# Designing a minibinder against a bacterial cytochrome c domain

The starting design is a 92-residue helical minibinder that rests its second and third helices against a bacterial cytochrome c domain-containing protein. Every structure and binding outcome here is computed rather than measured.

Target sequence: MKKNNMKYIITLVALVVLTSCGDSKKETKATTPIPKKEIKKTPLEASVARGREIYRENCVTCHMTSGKGVPGAFPPLNPSNWLTEKRTESIHAVKYGLKGPIEVNGQSYDNIMLSLGLENDEVVDVMNYTIQTWNSGDIVTLEEVEAVEK

Starting binder: SKLEKLLEEAKEIVKEGKEMKRKIKDPEESLRKGREFLKEKTKELTKFRIAARKEKKEAERKGDKEALREIERLQKEHQGLVREAIDIAMNP

This is the structural model for those sequences.
């Protein structure tokens, strides 16, 4: 019993690290601030960042923050054989909605996904987010999304 | 408002889910009914996101920052309700 208490004393060392986060007195180098706009993102990184916000606002409630979906109800995006092997169909589903039975990662889903009225550039961004974050694939371009017709 | 009415519908869905789960004692049946419940409610839960997106785009076009903040507040609340409905449905 008494020797197990020594394990929890080690956690006190971690508090020293946290005090560095709360020390506002280390602003001595404020004379050369890095402007927040100085850090440039690649076009893909910018697309992924916008797509993350689109995902959070429009997709997360069903597909979850982790992209794992809900077993038997909402298919996963993390990972998804649709995003890697059925990319055109995935773009079509985002643009126009999807209904009826489908198979994702070997599992059946029979639900409805309504079109949310995303513009083509928003479809590009959310597709890049889901592909680059949880899957593998080439950059989704506006030309590719525009080519997917009803 | 339309968004507030749709938010109240989501609250009723959460209440309905709780009531359904109280009546089910078998864990496997509980999960099966939970999946069916979510499938039945998907369309209704999605209506808020469609409406909120439309209103948000209109507010952005007008530069109406007050409306944007209100819509974003309602979006966060609705997301919490949907997550609660999913948690209820998928826990035995």
């Amino acid at each position: 019993m008494k020797k197990n208490n020594m394990k929890y004393i080690i956690t006190l060392v971690a508090l020293v690290v946290l005090t560095s986060c709360g020390d506002s007195k280390k602003e001595t180098k404020a004379t050369t601030p890095i402007p927040k706009k100085e850090i440039k993102k690649t076009p893909l990184e910018a697309s992924v960042a916008r797509g993350r916000e689109i995902y959070r606002e429009n997709c997360v409630t069903c597909h979850m923050t982790s992209g794992k979906g809900v077993p038997g109800a909402f298919p996963p995006l993390n990972p998804s054989n649709w995003l890697t092997e059925k990319r055109t169909e995935s773009i079509h589903a985002v643009k126009y909605g999807l209904k009826g039975p489908i198979e994702v990662n070997g599992q059946s889903y029979d639900n409805i996904m309504l079109s949310l009225g995303l513009e083509n550039d928003e479809v590009v961004d959310v597709m890049n987010y889901t592909i680059q974050t949880w899957n593998s694939g080439d950059i989704v371009t506006l030309e590719e999304v525009e080519a997917v017709e009803k | 408002s339309k968004l507030e009415k749709l938010l109240e519908e989501a609250k009723e869905i959460v209440k309905e889910g709780k009531e359904m789960k109280r009546k089910i004692k078998d864990p496997e049946e509980s999960l099966r009914k939970g999946r069916e419940f979510l499938k039945e409610k998907t369309k209704e839960l999605t209506k808020f996101r469609i409406a909120a997106r439309k209103e948000k785009k209109e507010a952005e076009r007008k530069g109406d920052k007050e409306a944007l903040r209100e819509i974003e507040r309602l979006q966060k609340e609705h997301q919490g309700l949907v997550r609660e409905a999913i948690d209820i449905a998928m826990n035995p």

Helix 2 runs along the target's loops, passing Gly72, Phe74 and the stretch from Asp110 to Leu118. Its Lys39, Arg53 and Lys56 form salt bridges with target Asp110, Glu122 and Glu57, respectively. On helix 3, binder Val82, Ile86 and Met90 cover a patch formed by target Thr61, Val70 and Phe74.

Each mutant makes one replacement in the best binder so far, the incumbent, and is compared with it.

## 1. Gln79Leu

The Gln79Leu complex is predicted to be about as tight as the starting one. On helix 3, glutamine grazes target Arg56, Glu57 and Thr61. Leucine settles against Thr61, as does binder Arg49, but the added packing brings no clear benefit and glutamine stays.

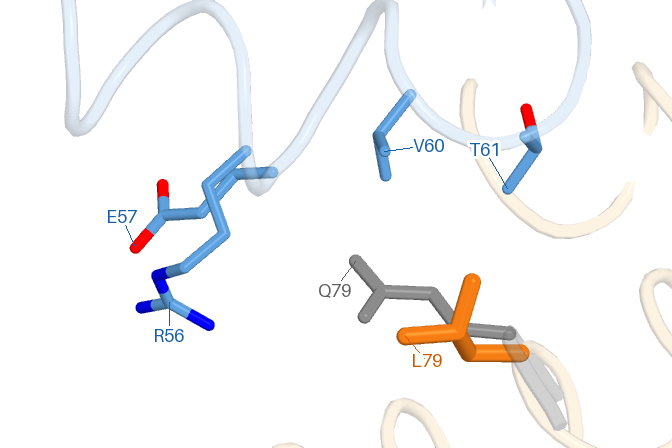
Gln79Leu near target Arg56, Glu57 and Thr61, with the old side chain gray, the new one orange and target residues blue. Dashes in these pictures mark polar contacts in a single prediction; only those that persist from model to model count as bonds in the text.

## 2. Arg49Leu

With Arg49Leu, the modelled association improves greatly, and this mutant becomes the incumbent. The helix 2 arginine only brushes target Asn58, Thr61, Cys62 and Leu116, whereas leucine packs against Leu116. A compact hydrophobic side chain probably suits this spot better than a long, charged one with no salt bridge to the target.

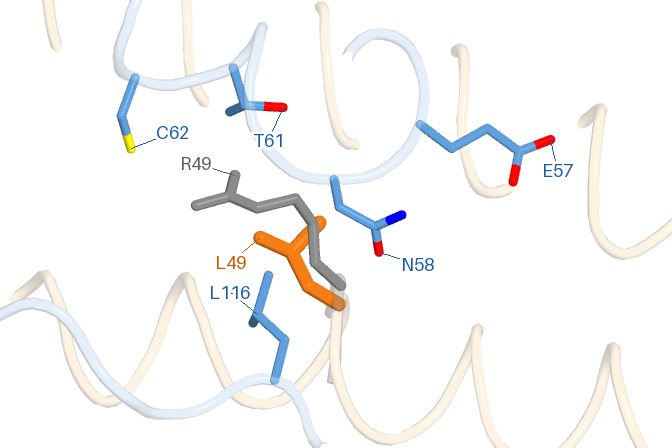
Arg49Leu among target Asn58, Thr61, Cys62 and Leu116.

## 3. Arg83Gly

Swapping in Arg83Gly is expected to leave an equally good binder. The helix 3 arginine just reaches target Met64, and glycine makes no lasting contact, so there seems to be little to lose. Arginine stays.

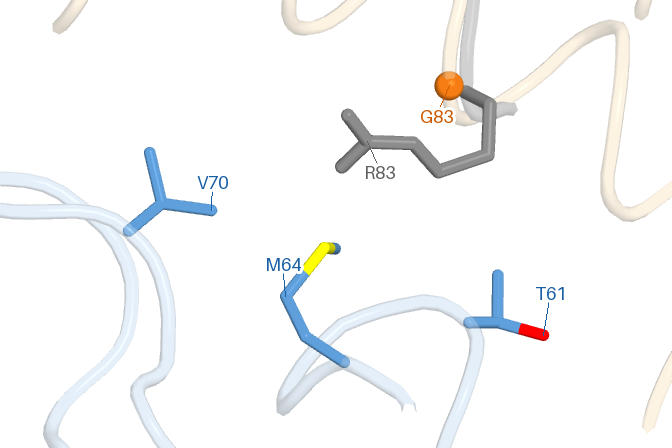
Arg83Gly near target Thr61, Met64 and Val70.

## 4. Val82Gln

No real effect on affinity is expected from Val82Gln. Glutamine keeps valine's packing against target Thr61 and adds a hydrogen bond to its backbone, while binder Lys39 picks up target Ala73. The new bond may only repay the cost of taking a polar group out of water. Valine stays.

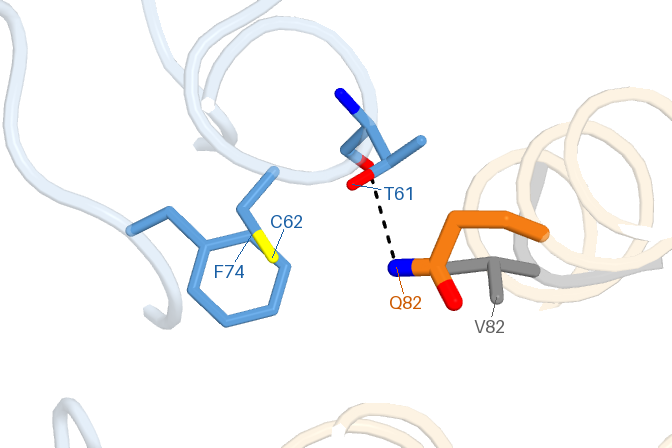
Val82Gln beside target Thr61, Cys62 and Phe74.

## 5. Ile50Lys

The binder bearing Ile50Lys is predicted to engage the target as tightly as the incumbent, which stands. Both side chains lean from helix 2 onto target Leu116, and lysine's hydrocarbon stem can plausibly stand in for isoleucine.

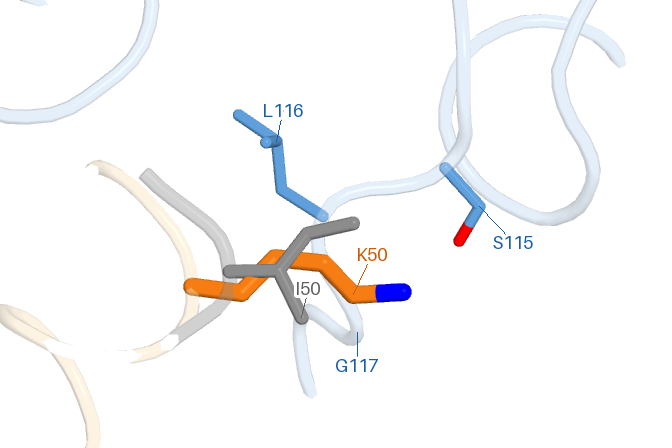
Ile50Lys beside target Ser115, Leu116 and Gly117.

## 6. Arg53Ser

The Arg53Ser complex is computed to be far weaker than the incumbent's. Arginine does three jobs on the target: it hydrogen-bonds to the Leu116 backbone, lies against Leu118 and pairs with Glu122. Serine does none of them and only skims target Asn58. A new contact between binder Thr42 and target Ile112 does not compensate.

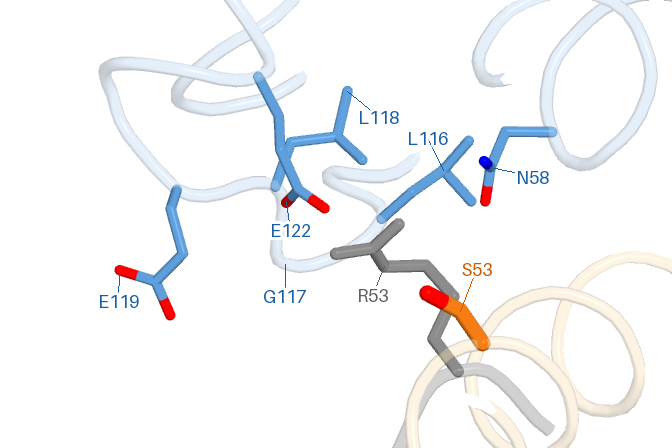
Arg53Ser with target Asn58, Leu116, Leu118 and Glu122.

## 7. Arg53Val

With Arg53Val, the predicted association deteriorates sharply. Valine preserves the contact with target Leu118, and binder Thr42 gains packing against target Asn111 and Ile112. The backbone hydrogen bond and salt bridge are gone, however, which suggests that hydrophobic contact alone is not enough here.

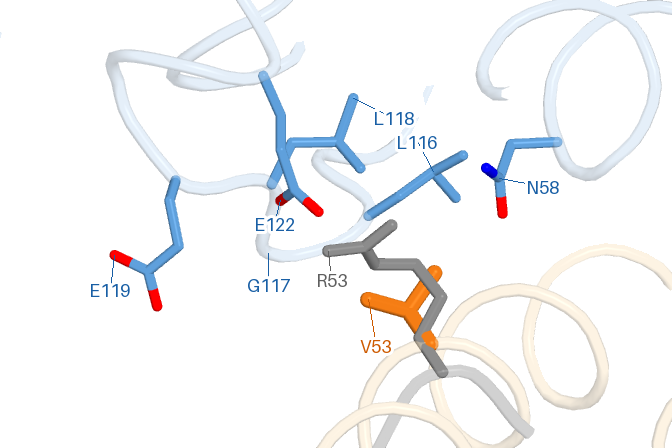
Arg53Val with target Leu116, Leu118 and Glu122.

## 8. Arg53Thr

Swapping in Arg53Thr is expected to leave a much weaker binder. Threonine finds a hydrogen bond to target Asn58 but gives up all of arginine's contacts. Like serine and valine, it presumably lacks the reach and charge to tie the target's loop and Glu122 together. Arg53 stays.

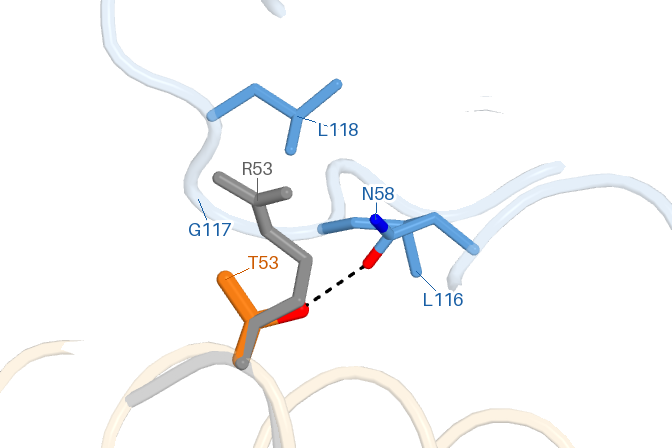
Arg53Thr near target Asn58, Leu116 and Leu118, with the old binder laid onto the new pose.

## 9. Ile50Thr

Ile50Thr has essentially no effect on predicted affinity. Isoleucine's packing against target Leu116 gives way to glancing contacts with Ser115 and Leu116. Since lysine is also tolerated, this position appears to contribute little. The incumbent is unchanged.

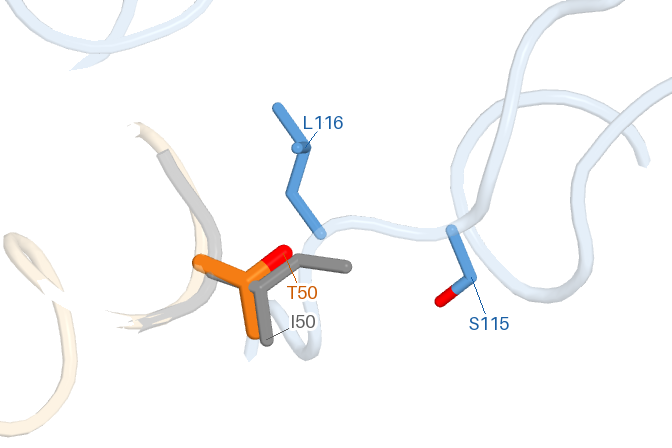
Ile50Thr beside target Ser115 and Leu116.

## 10. Thr42Tyr

The binder bearing Thr42Tyr is modelled to hold the target far less tightly than the incumbent does. Threonine, on helix 2, hydrogen-bonds to target Asn111. Tyrosine trades that for packing against target Phe74 and Ile112 and a bond to the Ile112 backbone, while binder Arg53 adds packing against target Gly117. Despite these contacts, the ring may be too bulky, or the Asn111 bond too valuable.

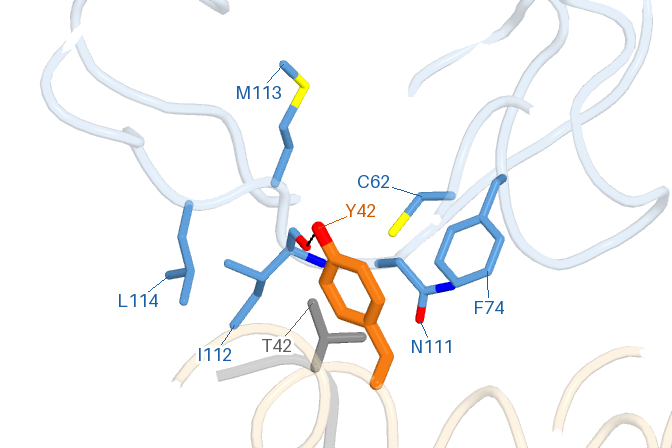
Thr42Tyr among target Phe74, Asn111 and Ile112.

## 11. Arg35Leu

The Arg35Leu complex is predicted to be tighter than the incumbent's, so Leu35 is carried forward with Leu49. Arginine, early in helix 2, makes only slight contact with target Gly72 in the incumbent. Leucine rests on both Gly72 and Ala73, and binder Thr42 gains target Ile112. This small, uncharged stretch of loop likely prefers a nonpolar partner.

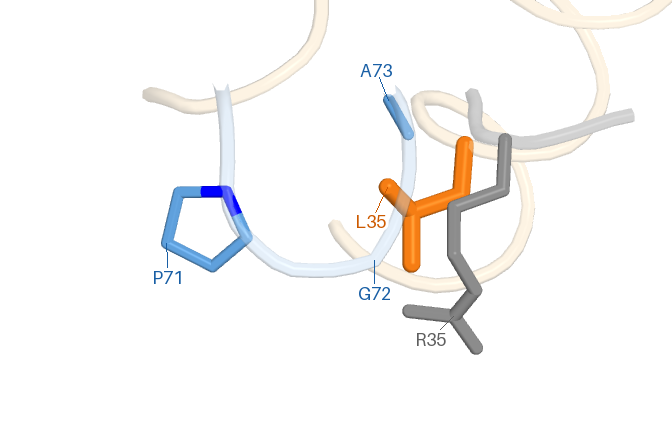
Arg35Leu against target Pro71, Gly72 and Ala73.

## 12. Thr42Lys

With Thr42Lys, the computed association deteriorates greatly. Like tyrosine, lysine loses the bond to target Asn111, lies against Phe74 and Ile112, and bonds to the Ile112 backbone. Binder Leu49 also regains an intermittent contact with target Leu116. Two very different large residues fare alike, pointing to a need for threonine's small size, its hydrogen bond, or both.

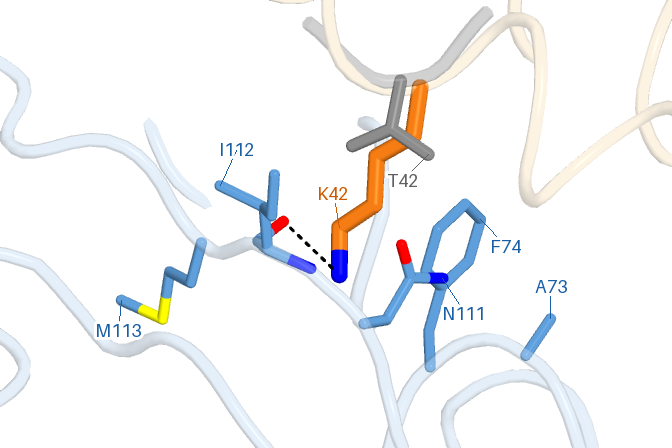
Thr42Lys among target Phe74, Asn111 and Ile112.

## 13. Val82Lys

Swapping in Val82Lys is expected to weaken the binder severely. Lysine still meets target Thr61, but helix 2 loosens: Leu35 loses target Gly72, and Thr42 loses target Asn111 and Ile112. Because neutral glutamine is tolerated here, lysine's charge or extra length may be unsettling the pose.

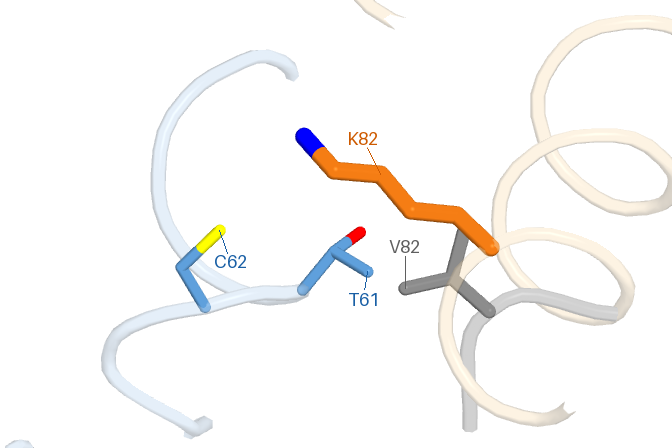
Val82Lys beside target Thr61 and Cys62.

## 14. Leu35His

The predicted effect of Leu35His on affinity is detrimental. Leucine's packing against target Gly72 and Ala73 dwindles to faint contact with Gly72 and Asp110. Binder Thr42 also loses target Ile112, though Lys39 gains a salt bridge to target Asp110. Histidine, like arginine, may be too polar for this loop.

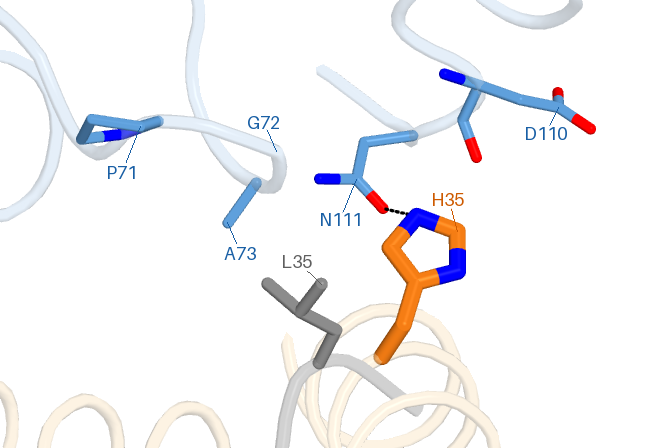
Leu35His near target Gly72, Ala73 and Asp110.

## 15. Thr46Tyr

The binder bearing Thr46Tyr is predicted to engage the target much less tightly than the incumbent. Threonine, midway along helix 2, sits against target Leu114. Tyrosine keeps that contact, bonds to the Leu114 backbone and reaches Leu116. Meanwhile, binder Thr42 and Ile50 lose their packing against target Ile112 and Leu116, as though the ring props its neighbors away.

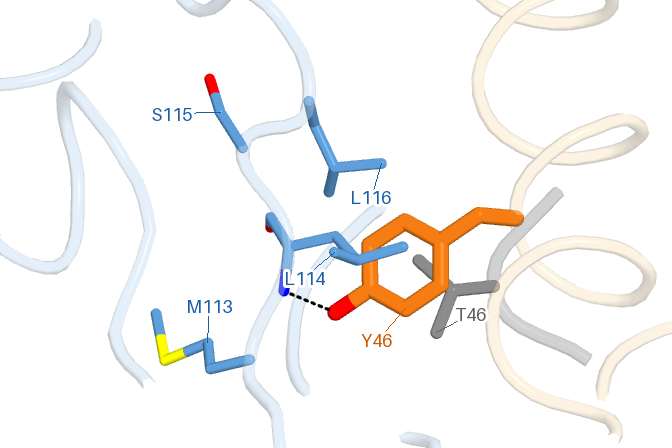
Thr46Tyr along target Met113, Leu114, Ser115 and Leu116.

## 16. Thr46Val

The Thr46Val complex is modelled as less tight than the incumbent's. Valine has nearly threonine's shape and still meets target Leu114, while binder Leu49 gains target Thr61. The contacts do not explain the decline, although threonine's hydroxyl may matter. Thr46 stays.

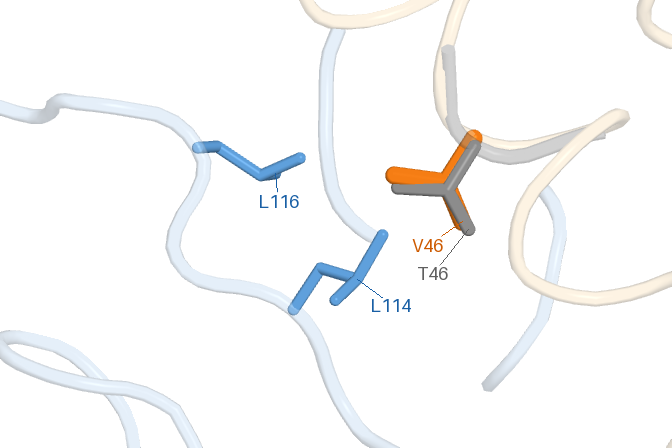
Thr46Val beside target Leu114 and Leu116.

## 17. Gln75Arg

With Gln75Arg, the predicted association improves, giving a new incumbent. The helix 3 glutamine has no stable contact, but arginine reaches the backbone of target Arg56 with a hydrogen bond and lies against Glu57. Binder Glu72 also forms a salt bridge with target Arg56. These gains apparently outweigh bringing two positive arginines close together.

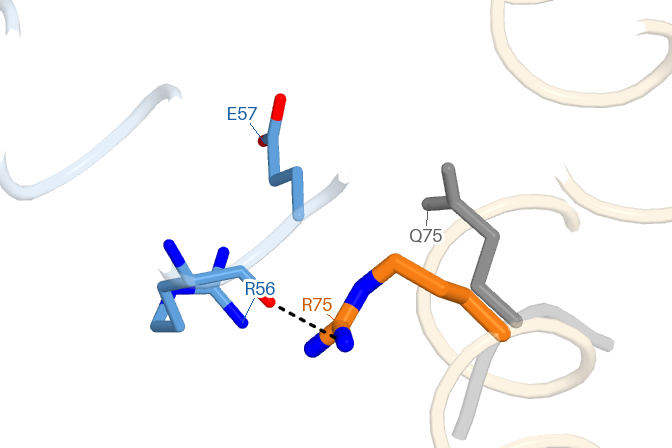
Gln75Arg facing target Arg56 and Glu57.

## 18. Arg75Tyr

Swapping in Arg75Tyr is expected to leave a far weaker binder. Tyrosine still lies against target Glu57, but the backbone hydrogen bond moves from Arg56 to Glu57, and binder Thr42 gains packing against target Asn111. Losing positive charge beside acidic Glu57 may contribute, though the contacts hardly explain so large a drop. Arg75 stays.

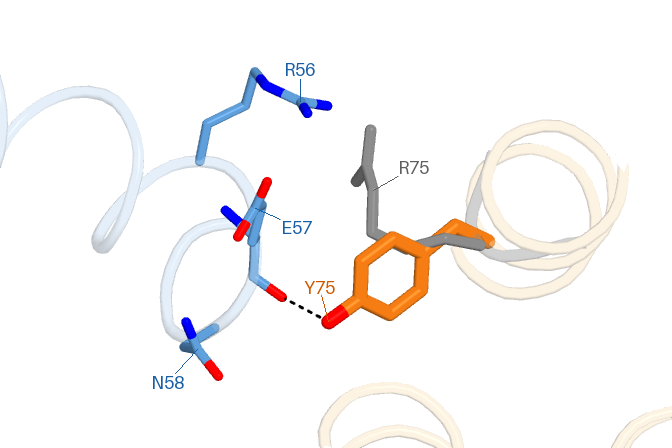
Arg75Tyr facing target Arg56, Glu57 and Asn58.

## The overall best design

The final incumbent is Arg35Leu + Arg49Leu + Gln75Arg. It is predicted to bind far better than the start, with a confidently modelled interface.

Final binder: SKLEKLLEEAKEIVKEGKEMKRKIKDPEESLRKGLEFLKEKTKELTKFLIAARKEKKEAERKGDKEALREIERLRKEHQGLVREAIDIAMNP

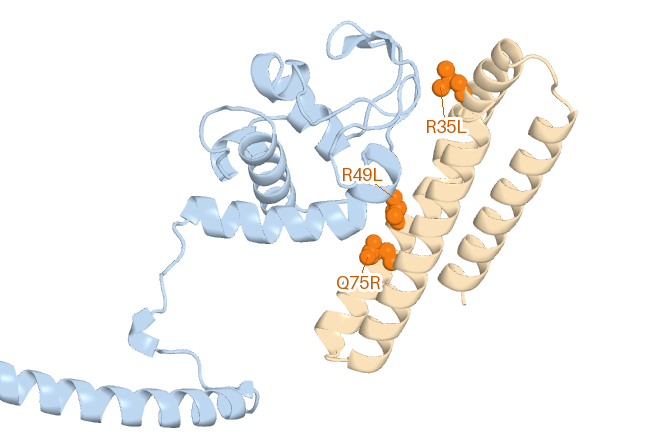
The whole final complex, with the target pale blue, the binder pale orange and the side chains from Arg35Leu + Arg49Leu + Gln75Arg as orange spheres.

## What this target wants

On helix 2, the predictions favor leucine over arginine at two positions: 35, against target Gly72 and Ala73, and 49, near target Leu116. Leu49 brings the largest gain even though its contacts come and go, so removing arginine may matter as much as adding leucine. Threonine is preferred at 42 and 46, facing target Asn111 and Leu114.

Arginine is favored where it can reach target backbone near an acidic residue: at binder position 53 by target Glu122, and at 75 by target Glu57. Further along helix 3, position 82 suits a neutral side chain, valine or glutamine, against target Thr61. Binder Ile86 and Met90 pack against target Val70 but are untested, while positions 50, 79 and 83 tolerate the replacements tried.

The predictions argue against shortening Arg53, placing large residues at 42 or 46, and using histidine at 35, valine at 46, tyrosine at 75 or lysine at 82, even when the replacement makes new contacts.